Engineer: The target is an HNH nuclease domain-containing protein from Streptomyces: MEREAYTRKEIGERDGWECGHCLTPVPREADPRDPRAPQVDHITAVVQGGADTRDNVTISHRYCNADRWGLGRRCTPAQAGERLARAVVVYEARRGAAR

The starting nanobody, numbered sequentially rather than by an antibody scheme, is: QVQLVESGGGLVQAGGSLRLSCAASGFTSSSYIMTWYRQAPGKEREWVAAITGSSGYTHYADSVKGRFTISRDNAKNTVYLQMNSLKPEDTAVYYCNVKPVYSRYGGDDYWGQGTQVTVSA

Folding the sequences together gives this model.
Amino acid sequence: MEREAYTRKEIGERDGWECGHCLTPVPREADPRDPRAPQVDHITAVVQGGADTRDNVTISHRYCNADRWGLGRRCTPAQAGERLARAVVVYEARRGAAR
Amino acid sequence: QVQLVESGGGLVQAGGSLRLSCAASGFTSSSYIMTWYRQAPGKEREWVAAITGSSGYTHYADSVKGRFTISRDNAKNTVYLQMNSLKPEDTAVYYCNVKPVYSRYGGDDYWGQGTQVTVSA
């Protein structure tokens, strides 16, 4: 199995900081709990035989990466974007709650 | 340039209703979340309710759920907050906020000037 050295910054710059799932901008930095937080996502998971190489990774939002595996289904970019928007609403609500 | 103008605030007795409006210009609704916040004197700003641009998914703070309804009119680029069964603790300045779903760096939020809501006992 082929492996390459790469960084999140390198993959982000290559992809124009556009999420590989919902095709919307990915911030370079974010609160680790923010559903928009940047991650490098394997197109084919390494545990499923995917290579750990530049051609098998994409920049993504934390939620978009987790959402496709949690629900196990393909989404259109628009559907992925809407699901991210819902997650952001919940995250912002938790941050804005009085306590 | 995005501009937000709130209206509809005022003085109302407990149990009454008000409808706030937030008119947006320079804003496209498909990629943004529109949110109402409120801030009472001496307290931190509180998240109240939000609506997504594309599907109209809504979410509410527990303190207002069942009493407040957020809605939008995409043709008018306006968001509403219908406030029913108002209580004195709802007294605050209410702010409209537009936040892009995706953000490169901070400073992408847009805020209105706020509208005062006062609920008397």
């Amino acid at each position: 199995m082929e492996r390459e050295a790469y960084t999140r910054k390198e993959i982000g710059e290559r992809d124009g900081w556009e999420c590989g799932h919902c095709l919307t901008p990915v911030p370079r930095e974010a609160d680790p709990r923010d559903p928009r937080a940047p991650q490098v996502d394997h197109i084919t998971a390494v545990v499923q035989g995917g290579a750990d190489t530049r051609d098998n990774v994409t920049i993504s939002h934390r939620y978009c990466n987790a959402d496709r595996w949690g629900l196990g289904r393909r989404c259109t970019p628009a559907q992925a974007g809407e699901r991210l928007a819902r997650a952001v609403v919940v995250y912002e609500a938790r941050r804005g709650a009085a306590r | 340039q995005v501009q937000l103008v709130e209206s509809g605030g005022g003085l109302v007795q407990a149990g009454g209703s008000l409808r706030l409006s937030c008119a947006a210009s320079g804003f496209t609704s498909s990629s943004y979340i529109m949110t109402w916040y409120r801030q009472a004197p001496g307290k931190e700003r509180e998240w109240v309710a939000a609506i997504t641009g594309s599907s109209g998914y809504t979410h509410y703070a527990d303190s207002v759920k069942g009493r407040f309804t957020i809605s939008r009119d995409n043709a008018k680029n306006t968001v509403y907050l219908q406030m029913n069964s108002l209580k004195p603790e709802d007294t605050a300045v209410y702010y409209c906020n537009v936040k892009p779903v995706y953000s490169r760096y901070g400073g992408d939020d847009y805020w209105g000037q706020g509208t005062q809501v006062t609920v008397s006992a």

Analyst: All structures and binding changes here are computed predictions, not measurements.

Engineer: What happens to binding if we go with I33E+T52I+S55I+Y57I in the binder?

Analyst: Ile33 rests on target Val88 and Val89, Thr52 on Ala85, and Tyr57 on Arg86 and Val89, while Ser55 hydrogen-bonds to Glu82. Predicted binding gets much weaker, with no reliable pose. A charge against two valines may hurt, but no replacement is isolated.

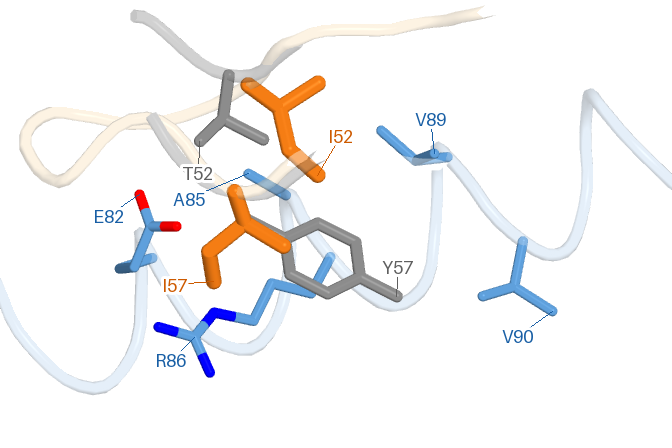
Y57I and T52I are overlaid on the earlier pose near target Ala85, Arg86 and Val89, with old side chains gray, new ones orange and target residues blue. The close-ups each come from a single predicted structure, whose polar contacts are dashed; the description keeps to bonds found in a majority of the models.

Engineer: How does I33W+T52S+S55L+Y57F alter recognition of the target?

Analyst: The same four residues contact the target helix from Glu82 to Val89. Modelled recognition worsens sharply, and the binder's placement becomes uncertain. Tryptophan's bulk or the loss of Ser55's hydroxyl could contribute.

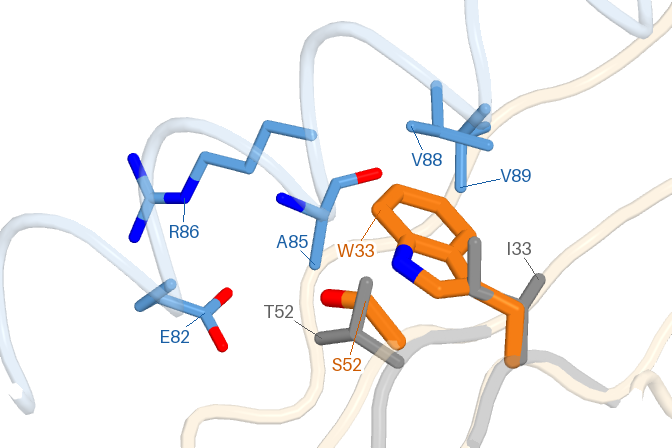
I33W and T52S are overlaid on the earlier pose near target Ala85, Val88 and Val89.

Engineer: How does Y57Q alone compare in affinity with the baseline, our best design so far?

Analyst: Tyr57, in CDR2, lies against target Arg86 and Val89. Predicted affinity falls far short. No dependable pose emerges, suggesting that glutamine cannot replace the ring's broad packing surface.

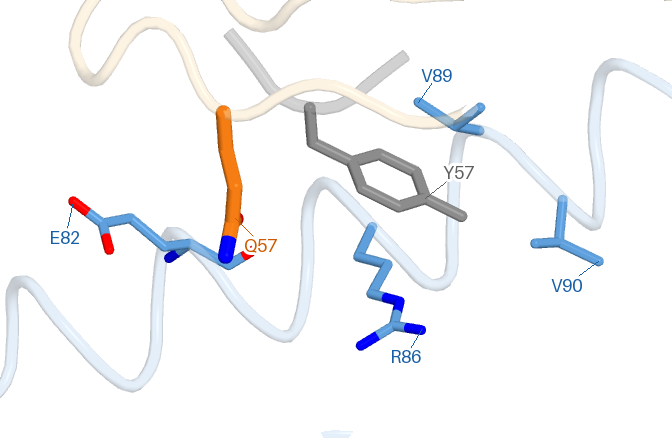
Y57Q is shown with target Arg86 and Val89.

Engineer: What happens to binding with Y57D+Y102R+R104G+Y105F?

Analyst: Besides Tyr57, this changes CDR3, where Tyr102 touches target Thr24 and Pro25, and Arg104 and Tyr105 lie near target Arg28. Computed binding gets much weaker. Without a trustworthy pose the cause is unclear, though losing Tyr57 may suffice.

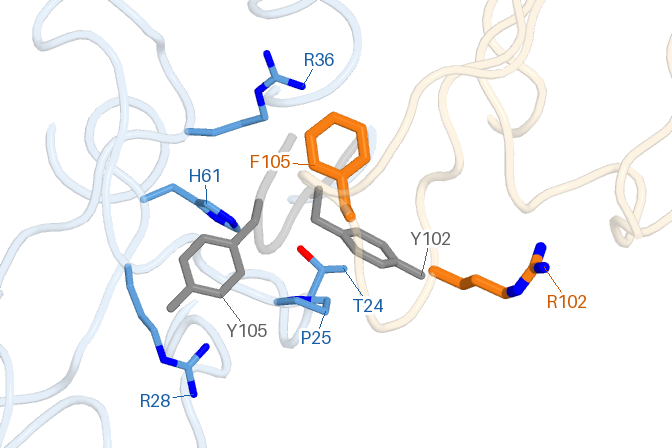
Y105F and Y102R are overlaid on the earlier pose near target Thr24, Pro25 and Arg28.

Engineer: How does V101W+R104L alter recognition?

Analyst: Val101 touches target Leu84 and Ala85, while Arg104 faces the like charge of target Arg28. Predicted recognition improves greatly, making this the baseline. Trp101 covers target Gly81 and Ala85, and Leu104 meets Pro27, Ala30 and Arg36. Binder Trp101 and Ser103 both gain backbone hydrogen bonds to that arginine. Trading repulsion for nonpolar contact plausibly helps, though neither replacement can take sole credit.

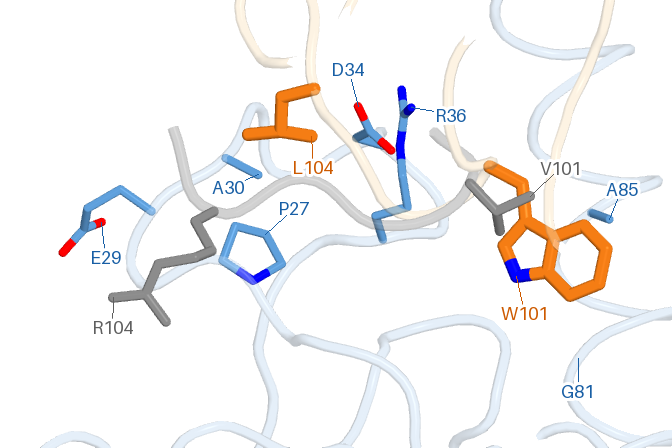
V101W and R104L are shown with target Pro27, Ala30, Arg36, Gly81 and Ala85.

Engineer: How does Y102F compare with the baseline?

Analyst: Tyr102 sits against target Thr24 and Pro25. The variant closely matches the baseline's predicted affinity. Phenylalanine keeps both contacts, so the hydroxyl seems dispensable. The baseline retains tyrosine.

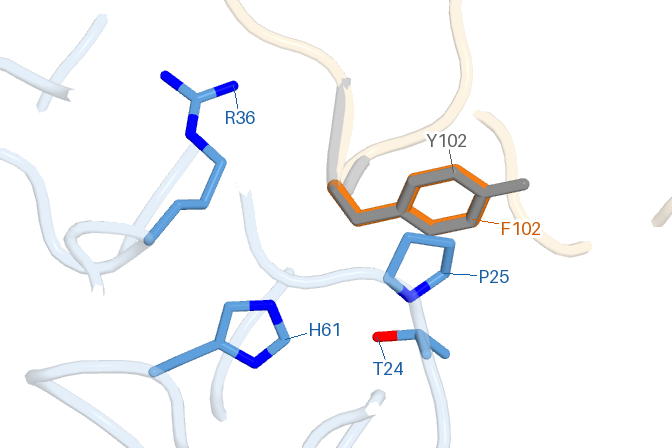
Y102F is shown with target Thr24 and Pro25.

Engineer: What happens if we go with S103Y?

Analyst: Ser103 has a backbone hydrogen bond to target Arg36. Modelled binding gets weaker. Tyrosine only grazes target Pro25 and Arg36, and the bonds from binder positions 101 and 103 both disappear. The larger side chain probably shifts the loop.

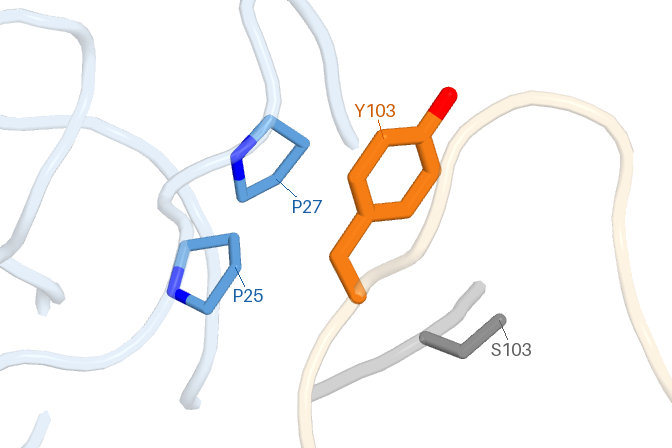
S103Y is shown with target Pro25 and Pro27.

Engineer: How does Y57S+S103R change recognition?

Analyst: Tyr57 contacts target Arg86 and Val89, and Ser103 bonds to target Arg36. Predicted recognition worsens greatly, leaving no reliable pose. Losing the ring and bringing a positive charge near that last arginine could both hurt.

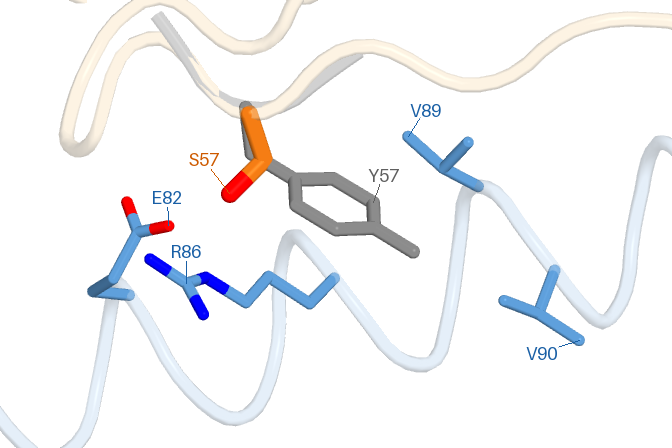
Y57S is overlaid on the earlier pose near target Arg86 and Val89.

Engineer: Where does K99G+W101I stand against the baseline?

Analyst: Lys99 forms a salt bridge with target Glu92, though it also lies near Arg36. Trp101 bonds to that arginine and covers target Gly81 and Ala85. Expected affinity falls short. Gly99 makes no lasting contact, while Ile101 touches target Gly81, Leu84 and Ala85 without the hydrogen bond. The missing salt bridge is one possible cause.

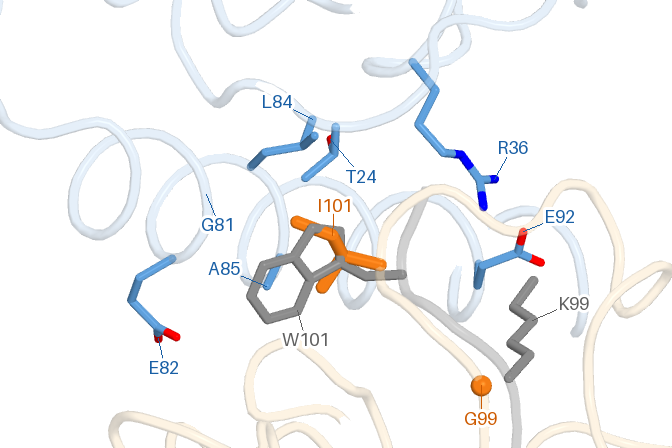
W101I and K99G are shown with target Arg36, Ala85 and Glu92.

Engineer: What does I33L+S55Q+W101Y+L104I do to binding?

Analyst: Ile33, Ser55 and Trp101 line the target helix, and Leu104 meets target Pro27, Ala30 and Arg36. Predicted binding gets much weaker, with no settled placement. These replacements broadly preserve chemistry, so shape may matter, but I cannot say where.

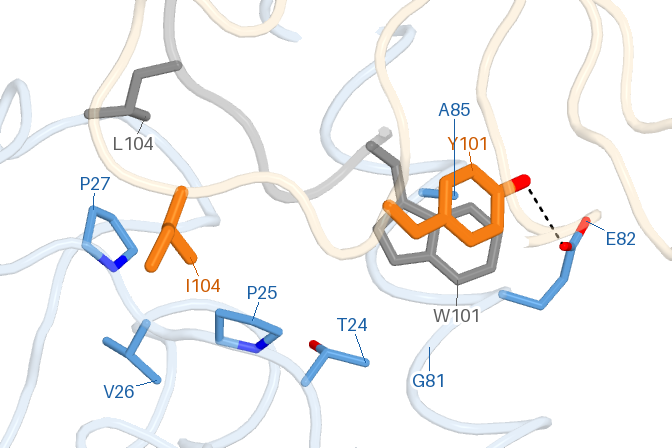
W101Y and L104I are shown with target Pro27, Gly81 and Ala85.

Engineer: How does S55E alter recognition?

Analyst: Ser55 hydrogen-bonds to target Glu82. Computed recognition is essentially unchanged, and serine stays. Glutamate gains a salt bridge with target Arg86 but sits beside the negative Glu82, so the effects may cancel. Trp101 also loses its bond to target Arg36, which suggests that bond is not essential.

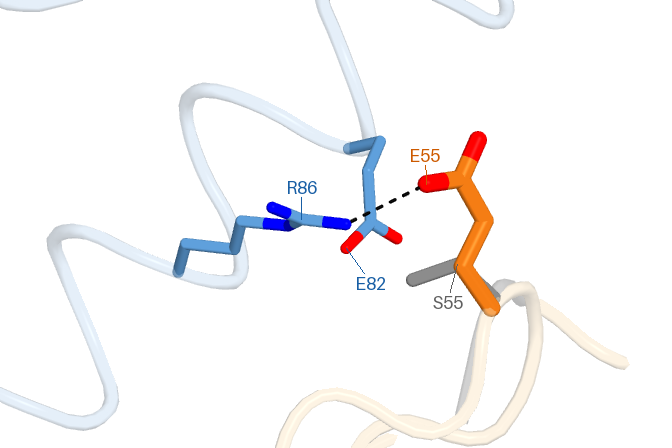
S55E is shown with target Glu82 and Arg86.

Engineer: How does I33Y+L104D compare in affinity?

Analyst: Ile33 rests on target Val88 and Val89, and Leu104 on Pro27, Ala30 and Arg36. The prediction falls far short of the baseline. Tyr33 still reaches both valines, but Asp104 scarcely meets target Pro27, and binder Lys99 loses its salt bridge. Crowding at 33 or lost nonpolar contact at 104 could be responsible.

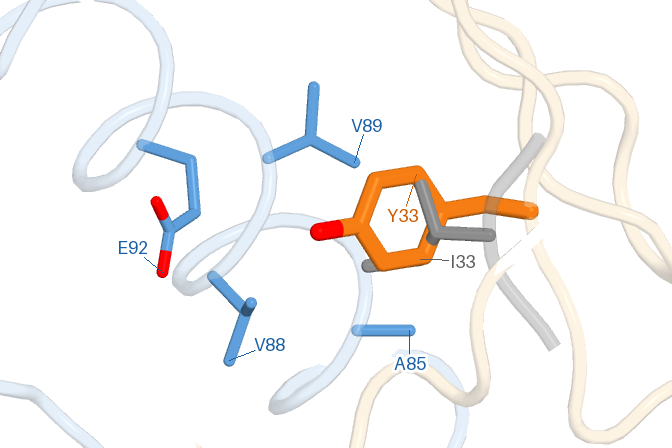
I33Y is shown with target Val88, Val89 and Glu92.

Engineer: What happens with S55P+Y102D?

Analyst: Ser55 bonds to target Glu82, and Tyr102 lies on target Thr24 and Pro25. Modelled binding gets much weaker. Proline might distort CDR2, and aspartate may suit that patch poorly, but there is no dependable pose to check.

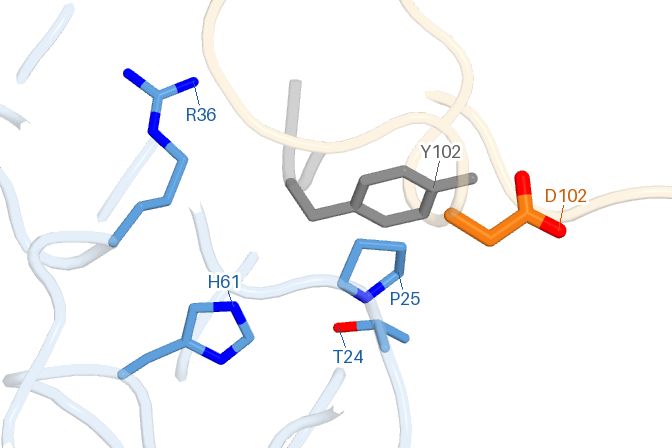
Y102D is overlaid on the earlier pose near target Thr24 and Pro25.

Engineer: How does W101I+Y102F+Y105V+D108N affect recognition?

Analyst: Trp101 contacts target Arg36, Gly81 and Ala85, and Tyr102 contacts Thr24 and Pro25. Tyr105 only brushes the target, and Asp108 has no stable partner. Predicted recognition worsens sharply. Ile101 keeps only target Ala85, Phe102 adds Leu84, Val105 grazes Arg28, and Asn108 stays unengaged. Ser103 loses its bond to target Arg36, so the combination may unseat CDR3.

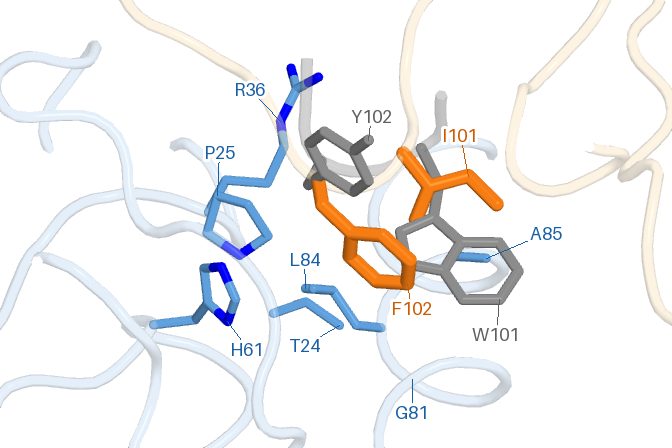
W101I and Y102F are shown with target Thr24, Pro25, Leu84 and Ala85.

Engineer: How does I33V+S55Q compare with the baseline?

Analyst: Ile33 covers target Val88 and Val89, and Ser55 bonds to target Glu82. Expected affinity falls far short, and the pose is uncertain. Valine may underfill the contact, or glutamine may be too long for serine's place.

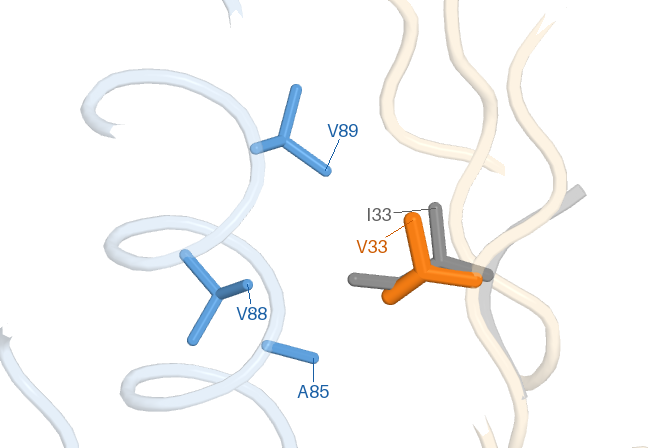
I33V is shown with target Ala85, Val88 and Val89.

Engineer: What happens to binding with Y57D+H59Y?

Analyst: Tyr57 and His59 both touch target Val89, and Tyr57 also meets Arg86. Predicted binding gets weaker. Asp57 forms a salt bridge with target Arg86 and Tyr59 reaches Val89 and Val90, while Trp101 loses its hydrogen bond. The new contacts apparently do not make up for the ring at 57.

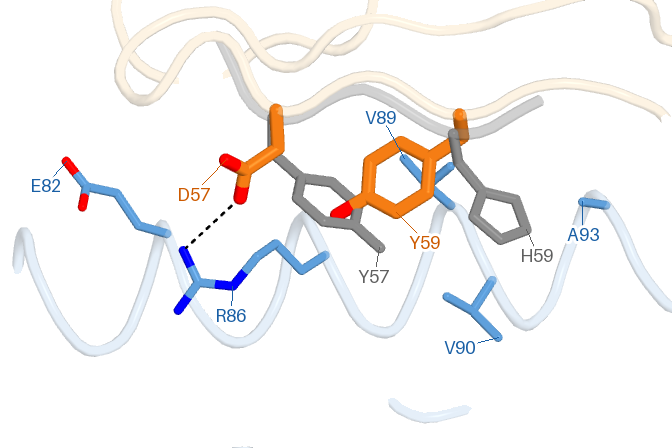
H59Y and Y57D are shown with target Arg86, Val89 and Val90.

Engineer: How does Y105M alter recognition?

Analyst: Tyr105 only skims target Arg36, Glu92 and Arg95. Modelled recognition improves, and this becomes the baseline. Met105 settles against target Glu92. In the framework, Trp47 gains a backbone-to-backbone hydrogen bond with target Gly96, and Glu46 meets target Ala98. A slimmer, flexible side chain may let the framework approach more closely.

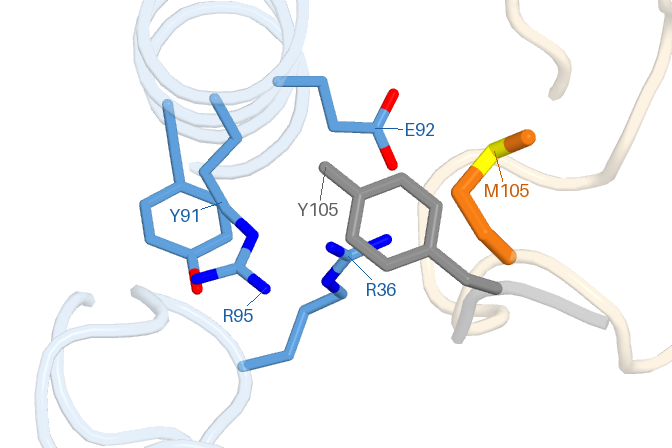
Y105M is shown with target Arg36, Glu92 and Arg95.

Engineer: How does W101V+Y102G+M105V+D108E compare in affinity?

Analyst: Trp101 now touches target Cys22, Thr24, Gly81, Leu84 and Ala85. Tyr102 lies on target Thr24 and Pro25, Met105 on Glu92, and Asp108 has no steady partner. The variant is predicted to outperform the baseline and replaces it. Val101 contacts target Leu84 and Ala85, Gly102 makes a backbone hydrogen bond to Thr24, Val105 grazes Glu92, and Glu108 reaches Pro25. Smaller side chains may let CDR3 reseat, but the four replacements share the credit.

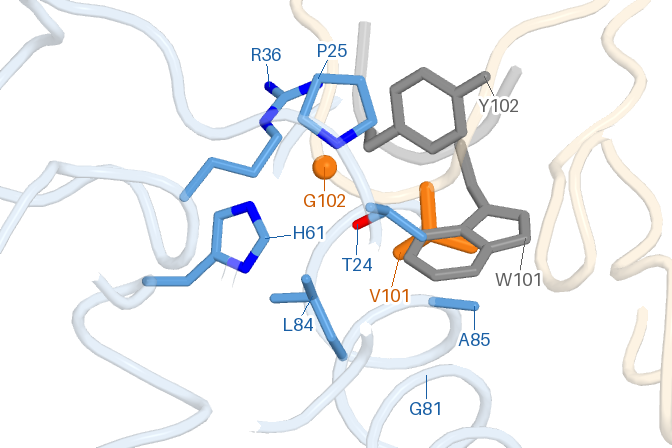
W101V and Y102G are shown with target Thr24, Pro25, Leu84 and Ala85.

Engineer: What happens if we go with G102F?

Analyst: Gly102 bonds through its backbone to target Thr24. Computed binding gets much weaker. Phenylalanine touches target Thr24 and Pro25 without that bond, and Trp47 loses contact with target Val89 and Glu92. Since the earlier loop tolerates phenylalanine, the need for glycine probably belongs to this rearranged one.

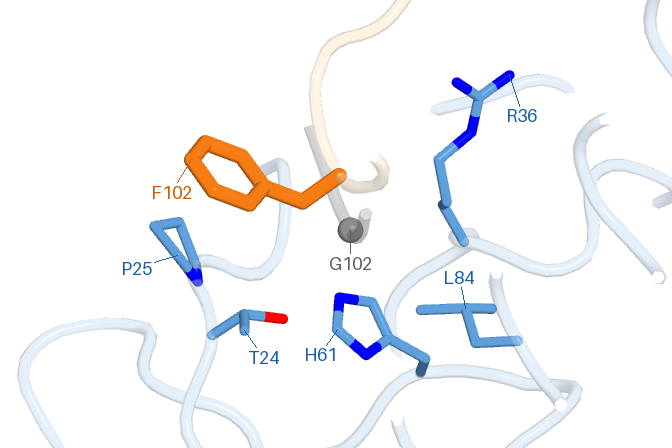
G102F is shown with target Thr24 and Pro25.

Engineer: Which design is best overall?

Analyst: It carries Y102G+R104L+Y105V+D108E, with position 101 back at valine, and is predicted to bind far better than the start: QVQLVESGGGLVQAGGSLRLSCAASGFTSSSYIMTWYRQAPGKEREWVAAITGSSGYTHYADSVKGRFTISRDNAKNTVYLQMNSLKPEDTAVYYCNVKPVGSLVGGEDYWGQGTQVTVSA

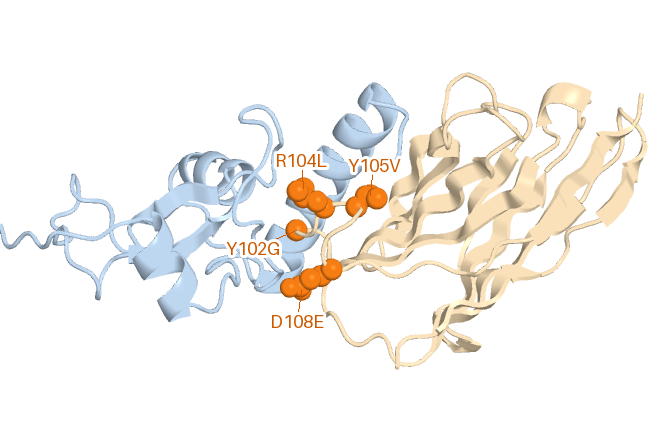
The final complex shows the target in pale blue and the binder in pale orange, with side chains that differ from the start as orange spheres.

Engineer: What does this target want from a binder?

Analyst: The predictions favor covering the target helix around Ala85, Val88 and Val89 with binder Ile33, Trp47, Ala50, His59 and Val101, and keeping Tyr57's ring against target Arg86. Polar partners flank this largely nonpolar patch: binder Thr52 and Ser55 hydrogen-bond to target Glu82, and binder Lys99 pairs with target Glu92.

Against target Thr24 to Arg36, they favor small binder residues at 102 and 103 that make backbone hydrogen bonds, alongside nonpolar Leu104. They disfavor bulk at 103, a ring at 102 in the final loop, and losing the ring at 57. Replacing Ile33 or Lys99, or placing a charge at 104, also looks unfavorable, though that evidence comes only from combined replacements.